Client: Which surface of the target does this binder cover? The target is a Sel1 repeat family protein from Acinetobacter, possibly just one domain, and the binder is a 74-residue minibinder.

Target: MDITKIIDLLKNTLLTYFKHKDIHHPLYISEAYLYYQRARYYEFLIIPNHFHTDQNKTLFSDSNERNAMWCFLRSATKGHSSAQFKLGQCYLNGQLGLVSNTLKAKEWLKLAANQGHIEAQSELNKISTPQRLC

Starting binder: SDAEIIAAEMVVEDAIEALRRGESIDAVIDALQGKLRRYDRIERESRSPRKREMARGVQELIRRMIRVLRRARS

Here is the predicted structure of the unmutated complex.
């Protein structure tokens, strides 16, 4: 069977599945958005470190954390504001395998804020507010 | 909500990319069976009802994909 026909059958399987679930699938998805959604999927699979069991850590190991970071980075580089905000947070808090770095955090948060990301502007205000003399 | 949609899209795109790379239908079915076992484990072991519900939905999709690929193989 032609590989193009097989690919079309798989796409139809997905569309039929969404119809049965009463899910509205967006017609156009930017590449930046696709990588953002992939990053959130991998992040959803990560088990928080405060669960100190080897079983939990083995099930959702460093590969999910690495994949989440990689996909957020690709999304952010392509201009996705929520991904840029996420990277800013990760650099502030040393998350997803990053070493904490406030200068890099500010760079990413500025990019997100310049696109109108409200929480990114709020975070920038917190870390940019100097101590008042009064 | 969105986790099932995202996972469903990724499962289908991974299969399509494998076919475009020239992987056989049997290799794609084997990869899907591996994913099916992974989601079965999430459904049985996760403490999150939302993760369990997502895993059930993705397994249903994967089973449909395997049926489609088996028909296309013959």
């Amino acid at each position: 069977m032609d590989i193009t026909k097989i690919i079309d059958l798989l796409k139809n399987t997905l569309l039929t599945y969404f119809k049965h679930k009463d899910i509205h699938h967006p017609l156009y998805i930017s590449e930046a958005y696709l990588y953002y959604q992939r990053a959130r999927y991998y992040e959803f699979l990560i088990i928080p470190n405060h669960f100190h069991t080897d079983q939990n850590k083995t099930l959702f190991s460093d590969s999910n954390e690495r994949n989440a970071m990689w996909c957020f980075l690709r999304s952010a580089t392509k201009g996705h504001s929520s991904a840029q905000f996420k990277l800013g947070q990760c650099y502030l808090n040393g998350q997803l395998g990053l070493v904490s770095n406030t200068l890099k955090a500010k760079e990413w948060l500025k990019l997100a804020a310049n696109q109108g990301h409200i929480e990114a502007q709020s975070e920038l205000n917190k870390i940019s507010t100097p101590q008042r003399l009064c | 909500s969105d986790a099932e949609i995202i996972a469903a899209e990724m499962v289908v795109e991974d299969a399509i990319e494998a076919l475009r790379r020239g992987e056989s239908i049997d290799a794609v079915i084997d990869a899907l069976q591996g994913k099916l076992r992974r989601y079965d484990r999430i459904e049985r072991e996760s403490r999150s009802p939302r993760k369990r519900e997502m895993a059930r939905g993705v397994q249903e999709l994967i089973r449909r994909m395997i049926r489609v690929l088996r028909r296309a193989r013959s």

Consultant: It covers a mostly helical face. The binder's first and third helices meet a greasy strip around target L10 and L14, aromatic rings at Y17, F18, Y41 and F44, and positive charges at K11, K21 and R38. All structures and binding outcomes here come from computation, not measurement.

Client: The first trial changes the binder's E to H at position 9 and M to L at position 10. What happens?

Consultant: The pair is predicted to be tolerated, with no gain, so the starting design stays. Binder H9 gives up a hydrogen bond to target H25 and lies against L14, F18 and I29. Binder L10 trades target Y41 and Y42 for L34 and Q37. The exchanges may cancel out.

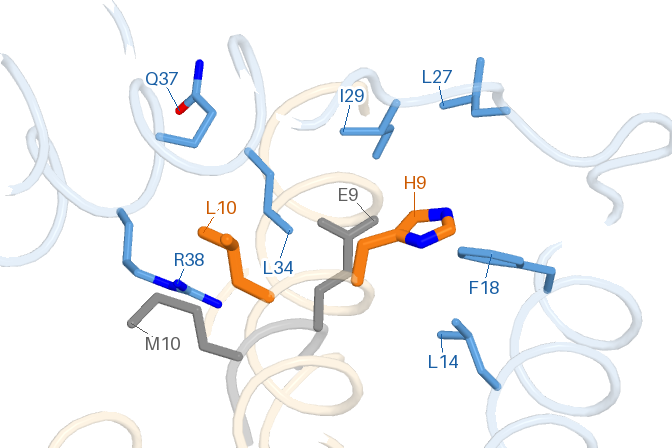
Positions 9 (E to H) and 10 (M to L) near target L14, F18 and L34, with old side chains gray, new ones orange and target residues blue. Each close-up shows one of several predicted models, with close polar atoms joined by dashes; the discussion ignores those that don't recur across predictions.

Client: What about E to Y at position 4 with G to V at position 57?

Consultant: That is predicted to diminish binding and is dropped. Binder E4 originally bonds to target Y17 and K21, and the backbone of binder G57 also hydrogen-bonds to Y17. Larger side chains might crowd that spot, but the variant's placement is too uncertain to tell.

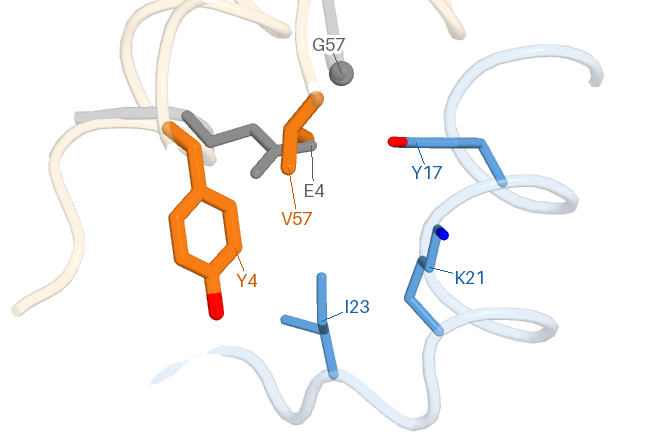
E to Y at position 4 and G to V at position 57, with target Y17, K21 and I23.

Client: And E to L at position 9 with E to Y at position 13?

Consultant: This outperforms in silico and becomes the best design so far. Binder L9 loses the bond to target H25 but nestles against F18, I29, Y33 and Q37. Where binder E13 only grazes target R38, Y13 reaches K11, L14 and L34. Replacing two charges with readily buried side chains plausibly suits this greasy surface, though neither can take sole credit.

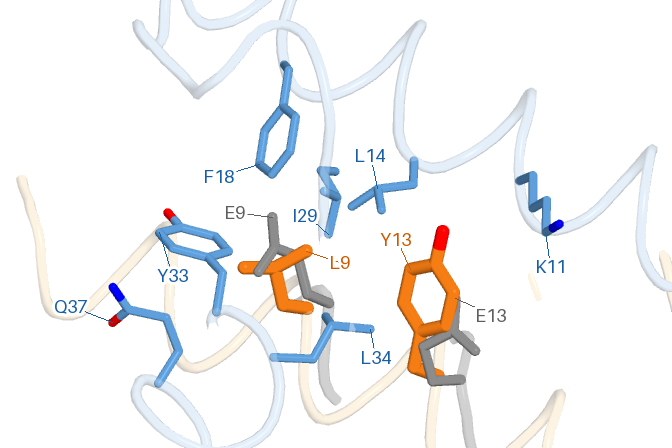
E to L at position 9 and E to Y at position 13, with target L14, F18, Y33 and L34.

Client: How about I to L at position 16 and L to M at position 61?

Consultant: A large predicted loss rules them out. Binder I16 normally rests on target I7, L10 and K11, and binder L61 on T13, L14 and Y17. Both replacements remain hydrophobic, so shape may matter, but there is no reliable model of the new complex.

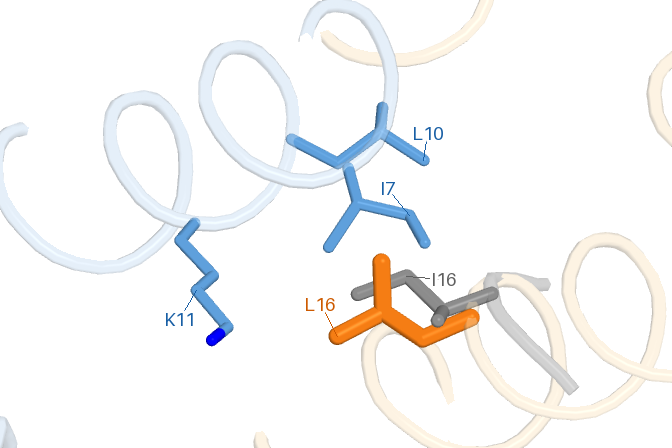
I to L at position 16, with target I7, L10 and K11.

Client: Suppose we take E to R at position 4, A to L at position 8 and R to K at position 38?

Consultant: Predicted binding is essentially unchanged, so they are not kept. Binder R4 loses the hydrogen bond to target Y17, suggesting that bond is dispensable. Binder L8 touches target Y17 and F18, just as alanine does. The binder's position 38 goes from glancing contact to nothing consistent.

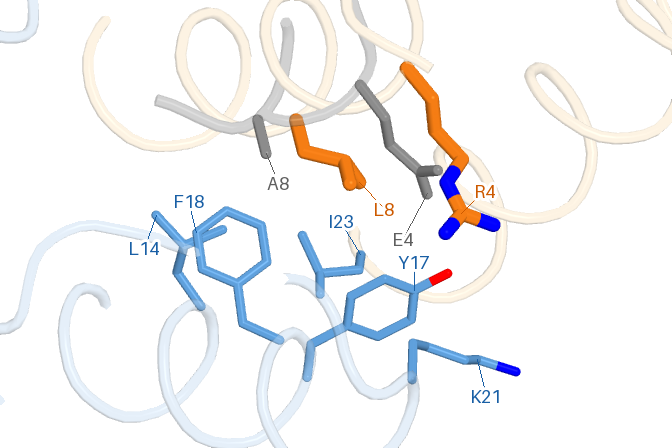
A to L at position 8 and E to R at position 4, with target Y17, F18 and K21.

Client: What of D to E at position 2, I to T at position 6 and Y to D at position 13?

Consultant: They come out level in silico, leaving the best design so far in place. Binder position 2 loses its salt bridge to target R40, and position 6 its packing on Q37, R40 and Y41. Binder D13 exchanges the ring's contacts for a salt bridge to target R38, which may compensate.

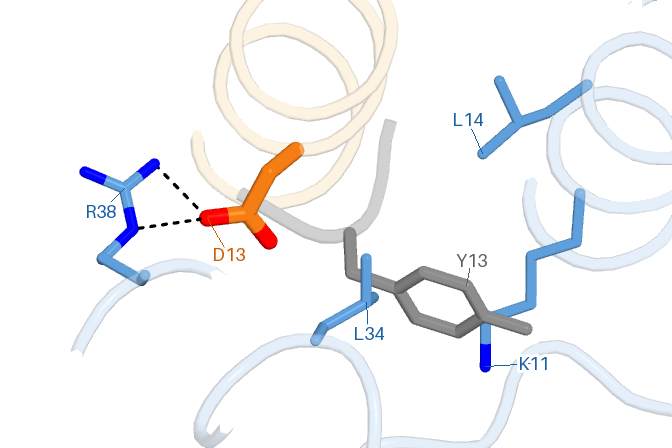
Y to D at position 13, with target K11, L14, L34 and R38.

Client: And D to N at position 2 with D to Q at position 14?

Consultant: By the model, this is about as likely to bind, and nothing carries forward. The neutral amides give up salt bridges to target R40 and R38, respectively. Those pairings apparently add little, perhaps because water competes for the charges.

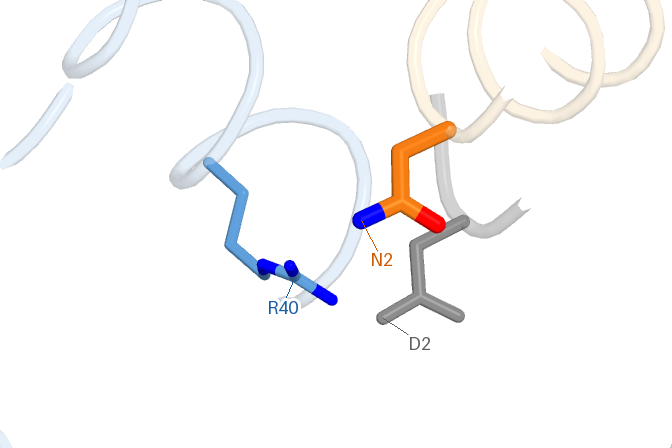
D to N at position 2, with target R40.

Client: Take I to H at position 5, L to G at position 61 and A to F at position 72.

Consultant: These are predicted to be severely damaging and are discarded. Beforehand, binder I5 touches target F18 and I23, L61 covers T13, L14 and Y17, and A72 meets M1 and I6. Glycine removes packing and can weaken a helix, while phenylalanine may not fit. With no trustworthy pose, those remain guesses.

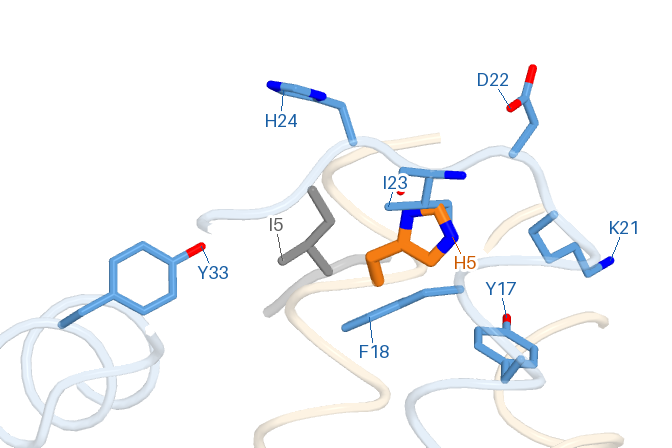
I to H at position 5, with the variant laid onto the earlier design's pose near target F18 and I23.

Client: How do I to H at position 6, L to Y at position 9 and Y to D at position 13 fare?

Consultant: They are predicted to be tolerated but no better, so are not adopted. Binder H6 keeps target R40 and Y41. Binder Y9 spreads over target L14, F18 and L34 and hydrogen-bonds to Y33, while D13 again pairs with R38. Position 9 seems to have room for a ring.

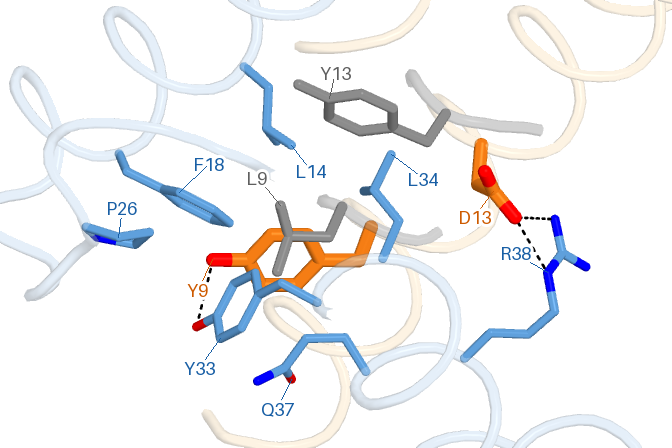
L to Y at position 9 and Y to D at position 13, with target F18, Y33, L34 and R38.

Client: What about I to L at position 6, A to Y at position 8 and I to V at position 42?

Consultant: There is no predicted gain or loss, and the best design so far stands. Binder Y8 extends its reach to target K21 and I23, but binder L6 loses Y41 and E4 loses Y17, possibly offsetting that. Binder position 42 makes no lasting target contact either way.

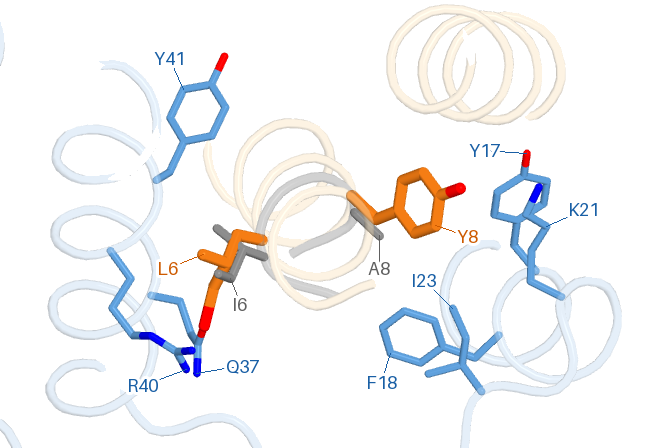
A to Y at position 8 and I to L at position 6, with target Y17, F18, Q37 and R40.

Client: And M to R at position 10 with L to M at position 19?

Consultant: The variant is less likely to bind, by the model, and is set aside. Binder R10 keeps target Y41 but loses R38, whose positive charge may repel it. Binder M19 adds target I6 to its contact with I3, so arginine is the likelier culprit, though it is not tested alone.

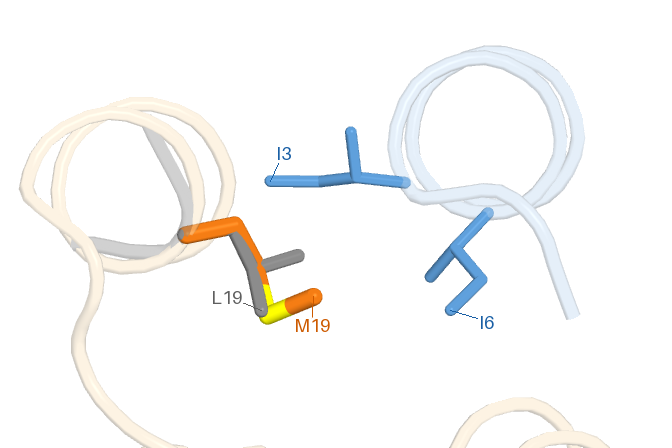
L to M at position 19, with the old binder laid onto the new pose near target I3 and I6.

Client: Then I to Q at position 5, I to E at position 16 and L to F at position 69?

Consultant: That combination badly underperforms in silico and is rejected. Its pose is uncertain, but the original residues all touch greasy groups: binder I5 on target F18 and I23, I16 on I7 and L10, and L69 on L10. A charge or a bulky ring beside target L10 could be costly.

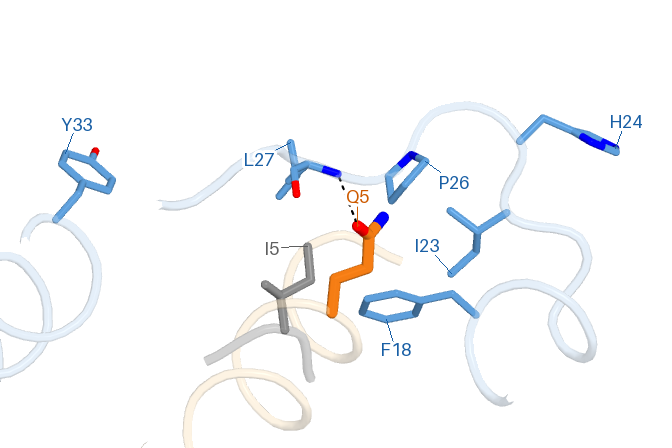
I to Q at position 5, with target F18, I23 and Y33.

Client: What comes of E to Q at position 4, R to K at position 38 and Y to N at position 39?

Consultant: Predicted binding holds steady, so the best design so far remains. Binder Q4 only brushes target Y17, again suggesting the hydrogen bond is optional. Binder positions 38 and 39 start with only marginal contact with target Y41, leaving little to lose.

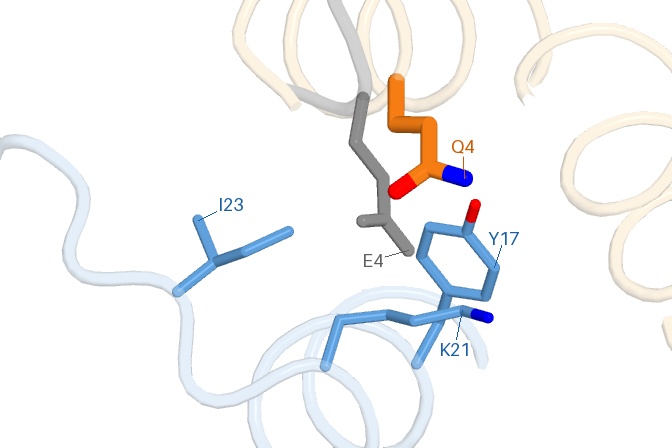
E to Q at position 4, with target Y17, K21 and I23.

Client: And E to D at position 4, M to E at position 10 and A to N at position 15?

Consultant: The result is a predicted loss, and none is retained. The shorter binder D4 scarcely reaches target Y17, and N15 loses a faint touch on L10. Binder E10 abandons methionine's packing on target R38 and Y41. Since both charges fare poorly there while leucine is tolerated, position 10 probably favors a hydrophobe, although other mutations accompany each.

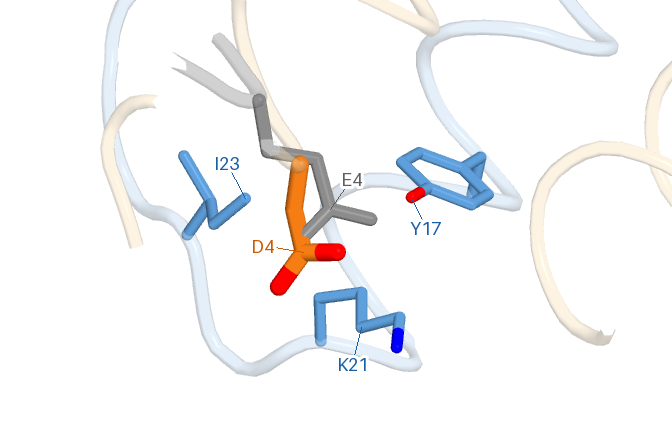
E to D at position 4, with target Y17, K21 and I23.

Client: How about D to E at position 2, I to T at position 5 and A to F at position 8?

Consultant: Together they are predicted to boost binding, and all carry forward. Binder E2 preserves the salt bridge to target R40. Binder T5 keeps target F18 and I23 and adds a hydrogen bond to Y17, while F8 lies against Y17 but loses F18. A small hydroxyl-bearing side chain and a ring may complement that tyrosine, though their contributions cannot be separated.

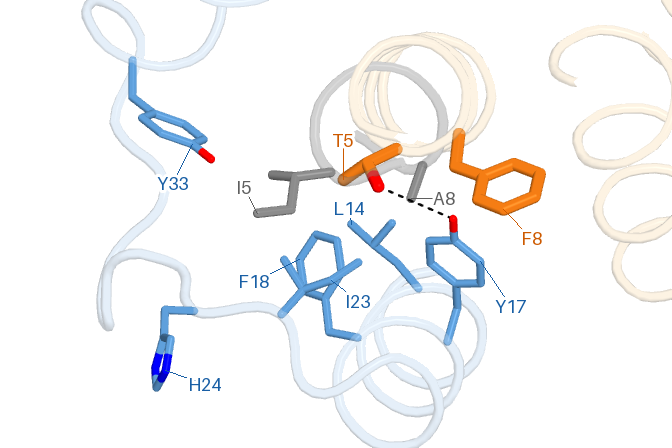
I to T at position 5 and A to F at position 8, with target Y17, F18 and I23.

Client: What about A to S at position 31, R to E at position 38 and R to S at position 47?

Consultant: These are predicted to be advantageous and are kept. None of these binder positions, in the second helix and following loop, consistently touches the target before or after. Binder K51 gains a hydrogen bond to the backbone of target L45, but the contacts do not clearly explain the gain. Removing positive charge might help against this basic face.

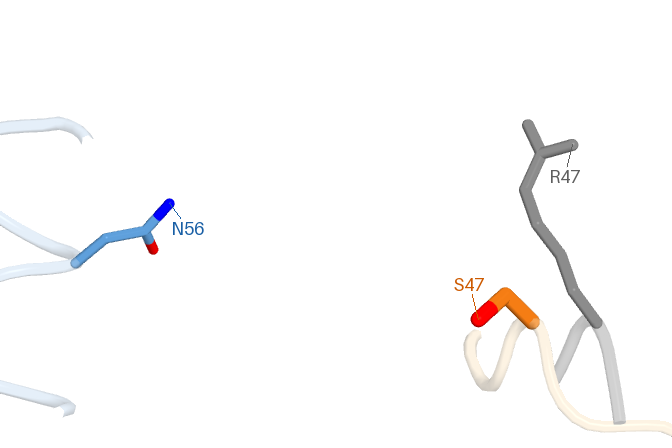
R to S at position 47, with target N56.

Client: Where does that leave the design?

Consultant: That last variant is the best overall, with a large predicted gain over the start and a confidently modelled interface.

Final binder: SEAETIAFLMVVYDAIEALRRGESIDAVIDSLQGKLREYDRIERESSSPRKREMARGVQELIRRMIRVLRRARS

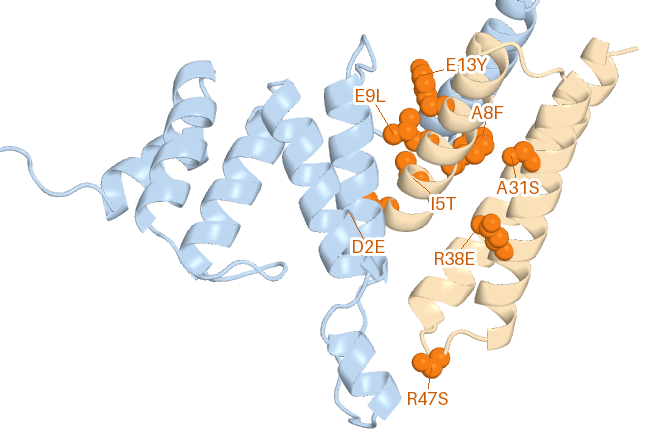
The final complex, with the target pale blue, the binder pale orange and side chains that differ from the start as orange spheres.

Client: What does this target want from a binder?

Consultant: The predictions favor hydrophobic coverage by the binder's first helix: leucine at 9 and tyrosine at 13 around target L34, methionine at 10 against R38 and Y41, and threonine at 5 with phenylalanine at 8 beside Y17. They also favor keeping binder I16 and L69 on target L10, and L61 on Y17. Every large predicted loss alters position 16 or 61, though always alongside other mutations.

Binder positions 2, 6 and 14 appear more forgiving, and extra contacts do not guarantee a predicted gain. The model suggests avoiding charge at position 10, reshaping the side chains at 16 and 61, and adding bulk at 4 and 57 together.